# Side-chain substitutions in a minibinder for an HTH cro/C1-type protein

The starting design is a 79-residue helical minibinder that lays its first and third helices against its target, an HTH cro/C1-type domain-containing protein from Oceanospirillaceae. All complexes here are computer models, and all binding outcomes are predictions drawn from them rather than measurements.

Target sequence: MLVLDSNAGVGLLIEELYLKPTGMSASEAAELCKLPEDEFNAILRGELPMNHKRALSLSRGFNTHISFFQNYIPKETNE

Starting design: SEEERGKRIAKLLRRHMKIIAKHMGVDPKEVEDPFEEFIKENSDEMRKVVSRKQLLKVIQAFINYIVMATLKVKAERAQ

This is the structural model for those sequences.
Amino acid sequence: MLVLDSNAGVGLLIEELYLKPTGMSASEAAELCKLPEDEFNAILRGELPMNHKRALSLSRGFNTHISFFQNYIPKETNE
Amino acid sequence: SEEERGKRIAKLLRRHMKIIAKHMGVDPKEVEDPFEEFIKENSDEMRKVVSRKQLLKVIQAFINYIVMATLKVKAERAQ
Repeated sequence: MLVLDSNAGVGLLIEELYLKPTGMSASEAAELCKLPEDEFNAILRGELPMNHKRALSLSRGFNTHISFFQNYIPKETNE
Repeated sequence: SEEERGKRIAKLLRRHMKIIAKHMGVDPKEVEDPFEEFIKENSDEMRKVVSRKQLLKVIQAFINYIVMATLKVKAERAQ
């Protein structure tokens, strides 16, 4: 997969580290993260930028330190 | 067998380590010692994993552990 921007990078990360090894569906993962399924799928496809609210939802759902997902928040936004 | 299961999970976690280090800008070799420490300290739990939920817990714990180790390496590099 030749996807080099930060949006696509977080989707690859979620897919490779959480979904593939466990067999968890995107629907199950979205429910775990308490995100709308369409929003979660858009994150997986690299169609939505990472922001603090999304990073928090992912960190809580996957029980992973939020700094892991914050690395993908675009630096040009002063958030 | 439990031994084979533990080895398969350890192999999976080594792949996770490489992915995490790459995404965070650190050479995987710089976190090899923390990786081996985690495997040693958690080998019994890894051998007993038989469900998706148990596997997810191991993955979550490992990711958090390696993220912290990688951040330490990055902090040392910034000095």

Binder helix 1 rests mainly on target L17 and P21, reaching L13, E16 and Y72 as well. Helix 3 runs from target T22 across Y18 and F62 to F68. Each mutant is compared with the current lead, initially the starting design. Substitutions always refer to the binder.

Mutant 1 is R52E+N64D. In helix 3, R52 touches target T22 and forms a salt bridge with E28, while N64 touches target T64 and hydrogen-bonds to the backbone of N63 and H65. The predicted change in binding is a large decrease, and no reliable pose emerges. Glutamate may repel target E28, and aspartate cannot donate hydrogen bonds as asparagine does, but either substitution could be responsible.

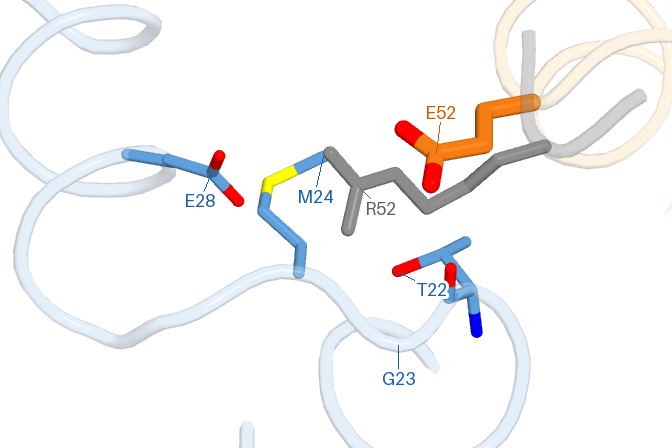
R52E beside target T22, G23, M24 and E28, with the old side chain gray, the new one orange and target residues blue. Throughout, dashed lines are the polar contacts of just the one model drawn; a bond that most other predictions lack is treated as absent in the text.

Mutant 2 is I63L. In helix 3, I63 lies against the hydrophobic patch of target L17, Y18 and F68. Judged against the current lead, the mutant's modelled hold is far looser, and its placement is uncertain. Leucine has the same volume but branches farther from the backbone, so shape may be the difficulty, though there are no dependable contacts to confirm it.

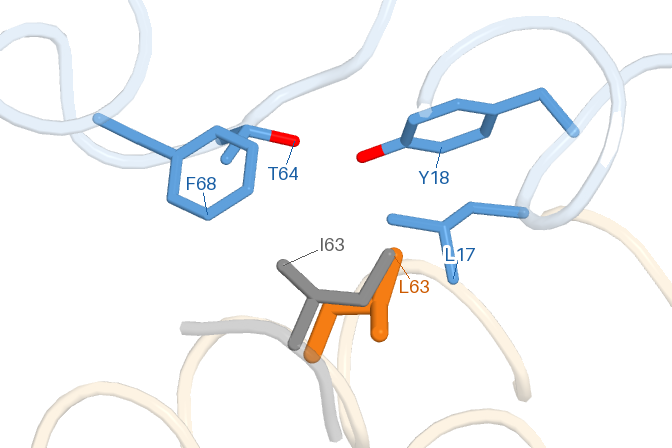
I63L with target L17, Y18, T64 and F68.

Mutant 3 is I59K. One turn earlier, I59 rests on the rings of target Y18 and P21. With lysine here, predicted binding gets much worse, and the model finds no convincing arrangement. Burying a charge against these rings probably costs too much in lost hydration.

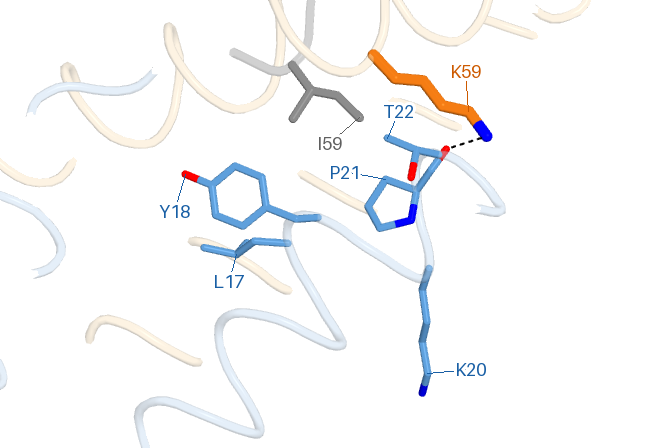
I59K near target L17, Y18, P21 and T22.

Mutant 4 is Q60E+V67T. In helix 3, Q60 touches target F62 and N63 and hydrogen-bonds to the F62 backbone, while V67 contacts target F68. The computed effect on binding is a decrease. The binder shifts, E60 keeps its neighbors but loses the hydrogen bond, and T67 only grazes target F68. Losing an amide donor and making a greasy contact polar could each contribute.

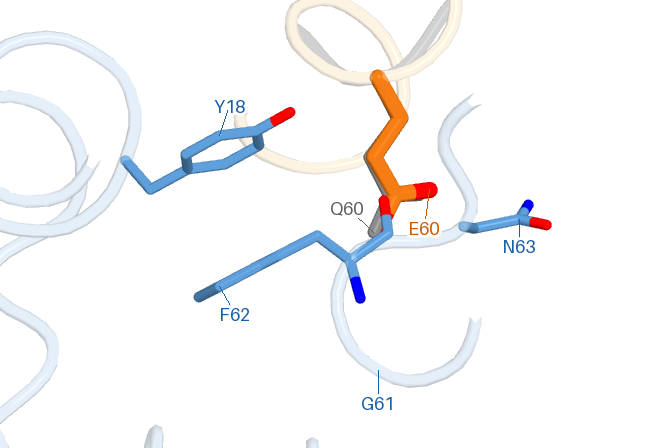
Q60E beside target Y18, G61, F62 and N63.

Mutant 5 is I63M, replacing the isoleucine on target L17, Y18 and F68. Against the current lead, the predicted hold is neither firmer nor looser, and the substitution is not kept. M63 retains those partners and adds target T64, while binder M68 meets target H65. Flexible methionine may adapt where leucine cannot, but the added contacts bring no evident gain.

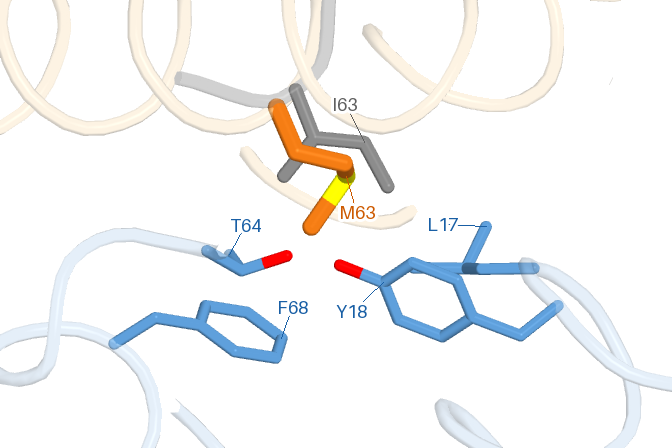
I63M among target L17, Y18, T64 and F68.

Mutant 6 is I20L+I63N. I20, in helix 1, shares target L17 with I63, which also touches target Y18 and F68. For this pair, predicted binding stays about where it was, and the lead is unchanged. L20 now reaches target F68 too, and N63 trades its packing for a hydrogen bond to target Y18. Binder M68 meets target H65, while binder H16 loses its backbone bond to target L17. Gains and losses may cancel.

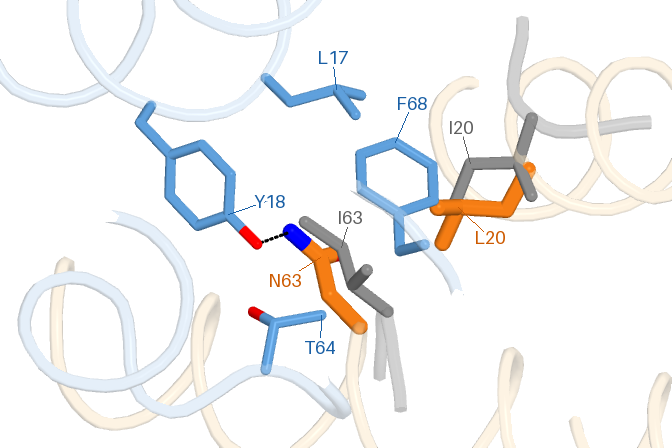
I20L+I63N with target L17, Y18, T64 and F68.

Mutant 7 is L55I+I59F. In helix 3, L55 contacts target T22, and I59 contacts target Y18 and P21. The predicted result is a large drop in binding, with no trustworthy pose. Both positions remain hydrophobic, which suggests a steric problem. The phenyl ring may be too bulky, although altered branching at 55 could also matter.

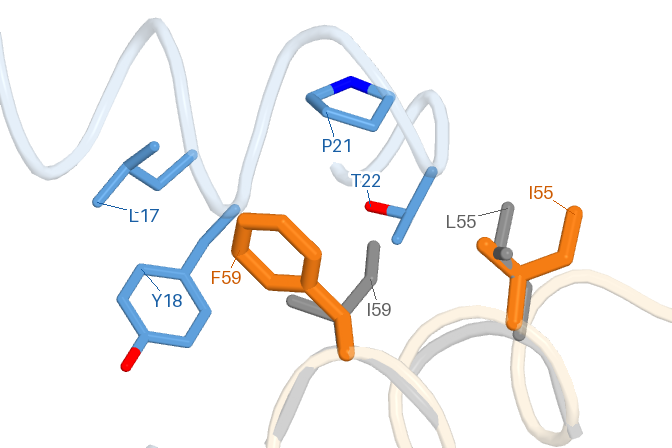
L55I+I59F laid onto the earlier design's pose, with target L17, Y18, P21 and T22.

Mutant 8 is H23S+Y65H. H23, in helix 1, touches target L13 and hydrogen-bonds to Y72, whereas Y65, in helix 3, has no lasting target contact. The modelled hold is firmer, and this mutant becomes the current lead. S23 still touches target L13 and makes a backbone hydrogen bond with N71, the new histidine stays off the interface, and binder M68 meets target H65. A smaller residue at 23 may let the helix settle closer, but neither substitution is tested alone.

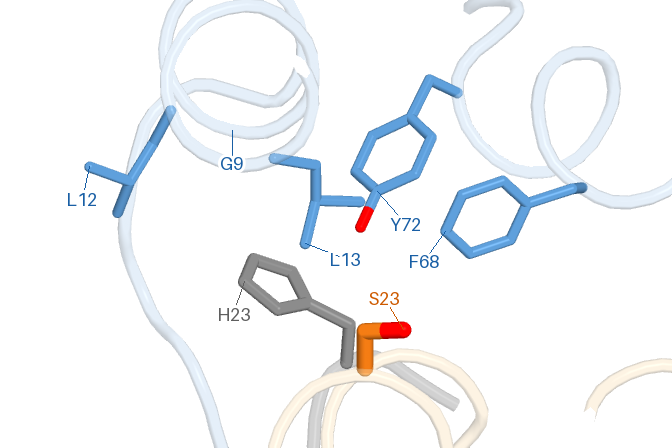
H23S near target L12, L13, F68 and Y72.

Mutant 9 is Q60M, replacing the glutamine that touches target F62 and N63 and bonds to the F62 backbone. Here predicted binding gets better, and the substitution is carried forward. M60 gives up the hydrogen bond and lies against target Y18 and F62. Elsewhere, binder M24 gains target F68, and binder L71 gains target S67. A long, pliable nonpolar chain apparently suits these aromatic rings better than an amide does.

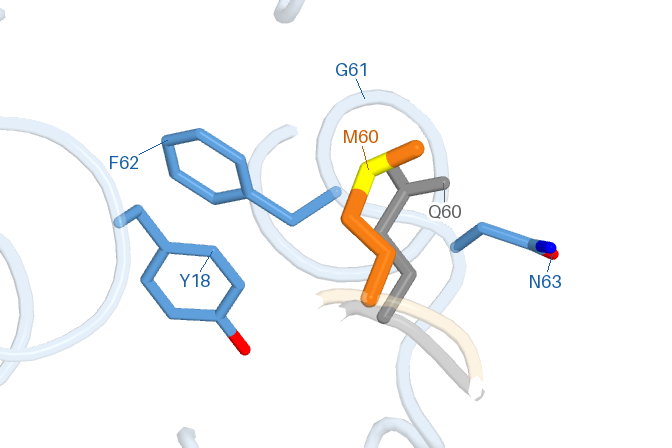
Q60M with target Y18, G61, F62 and N63.

Mutant 10 is L71S. Farther along helix 3, L71 leans on target H65 and S67. The computed change in binding is a decrease. S71 makes no steady contact, and binder M24 loses target F68. Serine is probably too short to cover this edge of the site.

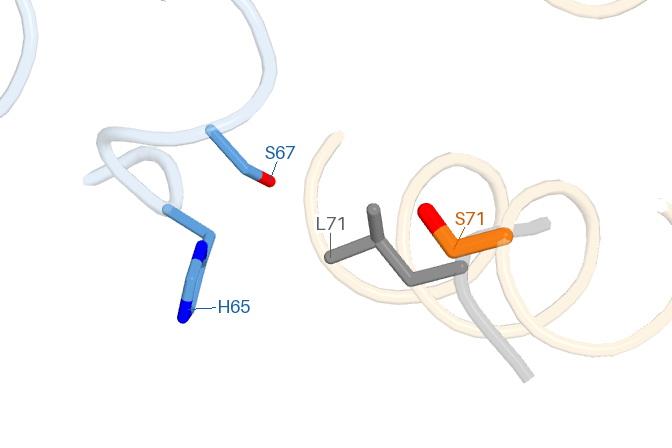
L71S beside target H65 and S67.

Mutant 11 is H16L+I63T. H16, in helix 1, touches target L17 and P21 and hydrogen-bonds to the L17 backbone, while I63 contacts target L17, Y18 and F68. The predicted hold is about as firm as that of the current lead, which stays in place. L16 keeps only its packing on target L17, and T63 only target F68. Binder I59 regains contact with target Y18, perhaps offsetting these losses.

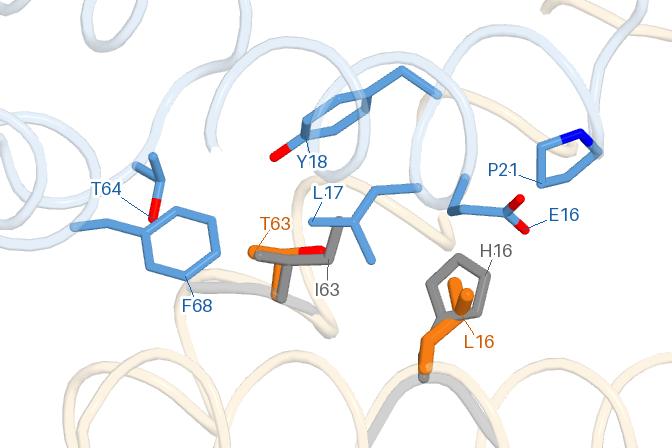
H16L+I63T with target L17, Y18, P21 and F68.

Mutant 12 is F35R+I63V. F35, in helix 2, makes no regular target contact, and I63 sits on target L17, Y18 and F68. With this pair, predicted binding improves, giving a new current lead. R35 stays off the interface, and V63 keeps target Y18 and F68. Binder S23 gains a hydrogen bond to target Y72 and binder I59 picks up target Y18, while binder L71 loses target S67. Valine may leave its neighbors room to settle, but an indirect effect of F35R cannot be excluded.

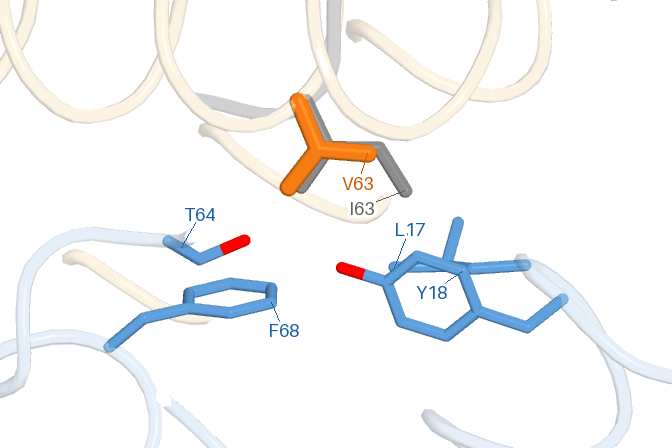
I63V among target L17, Y18, T64 and F68.

Mutant 13 is R52N. In the current lead, R52 lies along target T22 and G23 and hydrogen-bonds to the G23 backbone. The predicted effect on binding is a decrease. N52 touches target T22 and bonds to its backbone instead, and the bond from binder S23 to target Y72 disappears. Asparagine probably lacks the reach to follow the target's loop.

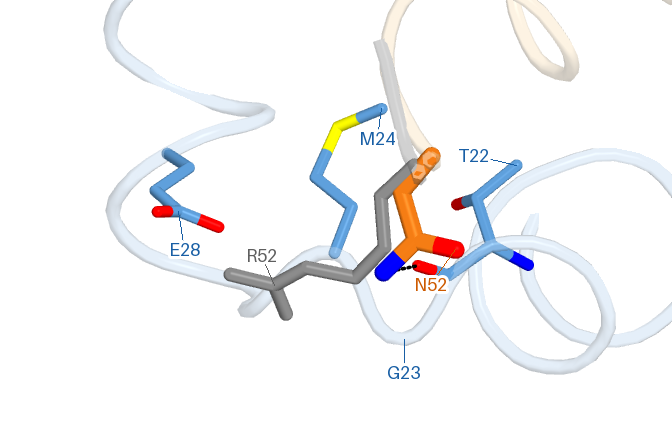
R52N near target T22, G23, M24 and E28.

Mutant 14 is N64Y. N64 touches target T64 and hydrogen-bonds to the H65 backbone. Compared with the current lead, the modelled hold is looser. Y64 still touches target T64, but the backbone bond is gone, as is that between binder S23 and target Y72. A salt bridge from binder R15 to target E16 and contact between binder M60 and target N63 do not compensate. This loop seems to suit a compact amide.

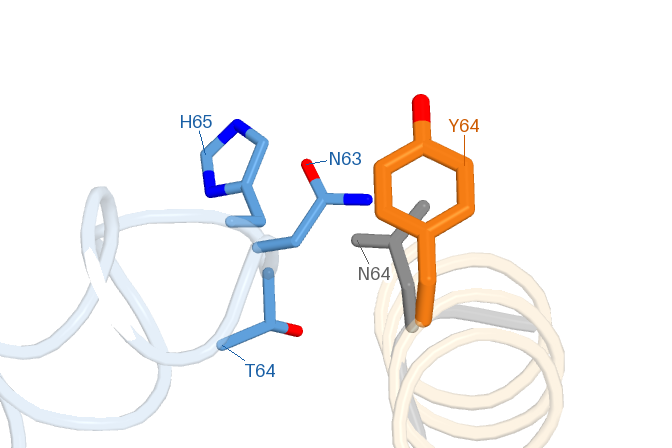
N64Y beside target N63, T64 and H65.

Mutant 15 is K7A+K11E. Neither lysine, both in helix 1, makes a persistent target contact. Predicted binding stays essentially where it was, and the pair is not kept. The new residues also remain clear of the target, which likely explains why the shift in charge matters so little.

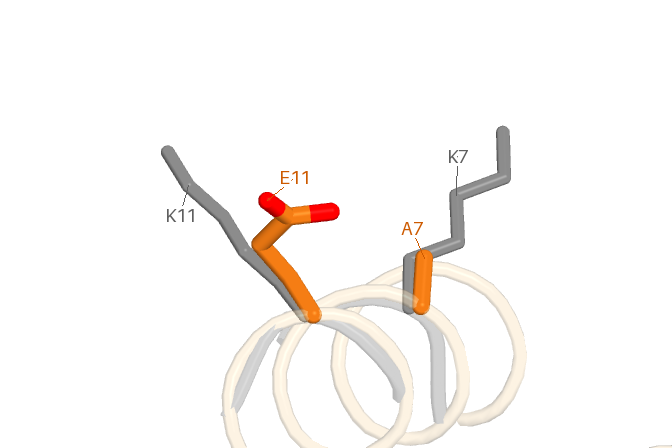
K7A+K11E, with no target residue close enough to be drawn.

Mutant 16 is M60I. M60 lies against target Y18 and F62. The computed change in binding is a large decrease. I60 touches target F62 and N63 but misses Y18. Binder N64 gains a backbone bond to target N63, while binder S23 loses its bond to target Y72. Glutamine and methionine are both long and unbranched near the backbone, so isoleucine's shorter, branched shape is the likely problem.

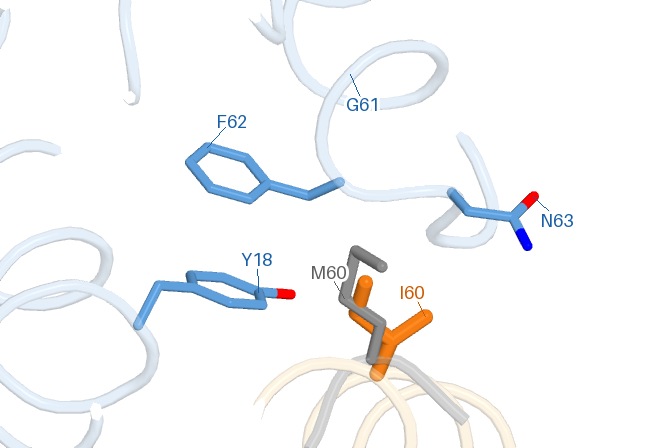
M60I with target Y18, G61, F62 and N63.

The best design overall is mutant 12, which carries H23S+F35R+Q60M+I63V+Y65H. It is predicted to bind far better than the starting design, and its interface is modelled with confidence.

Final design: SEEERGKRIAKLLRRHMKIIAKSMGVDPKEVEDPREEFIKENSDEMRKVVSRKQLLKVIMAFVNHIVMATLKVKAERAQ

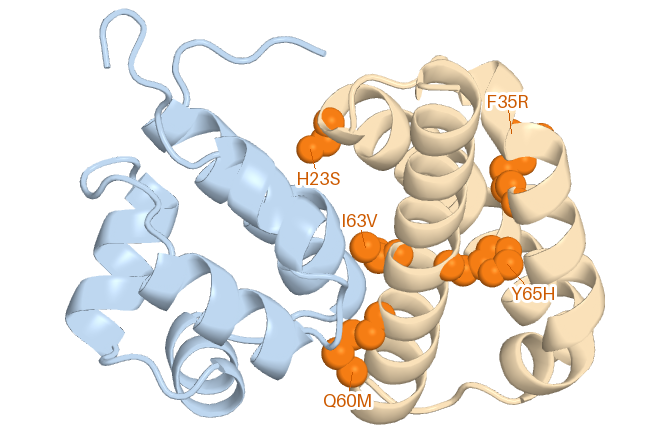
The final complex, with the target pale blue, the binder pale orange and side chains that differ from the start as orange spheres.

For this target, the predictions favor closely fitted nonpolar side chains over target L17, Y18, P21, F62 and F68. On the binder, that means isoleucine at 59 and flexible methionine at 60, flanked by I19, I20, M24 and V67. Binder position 63 is less clear-cut: valine appears in the best design, and methionine is tolerated, as are asparagine and threonine in their pairings, but leucine is not.

Around this core, the predictions favor a long arginine at binder position 52 for target T22 and G23, asparagine at 64 for the target H65 backbone, and leucine at 71 against target H65. Serine at 23, near target N71 and Y72, is favored in combination with Y65H. The models argue against lysine at 59, isoleucine at 60, tyrosine at 64 and shortened side chains at 52 or 71. Acidic residues at 52, 60 or 64 and phenylalanine at 59 are also suspect, although each appears only alongside another substitution.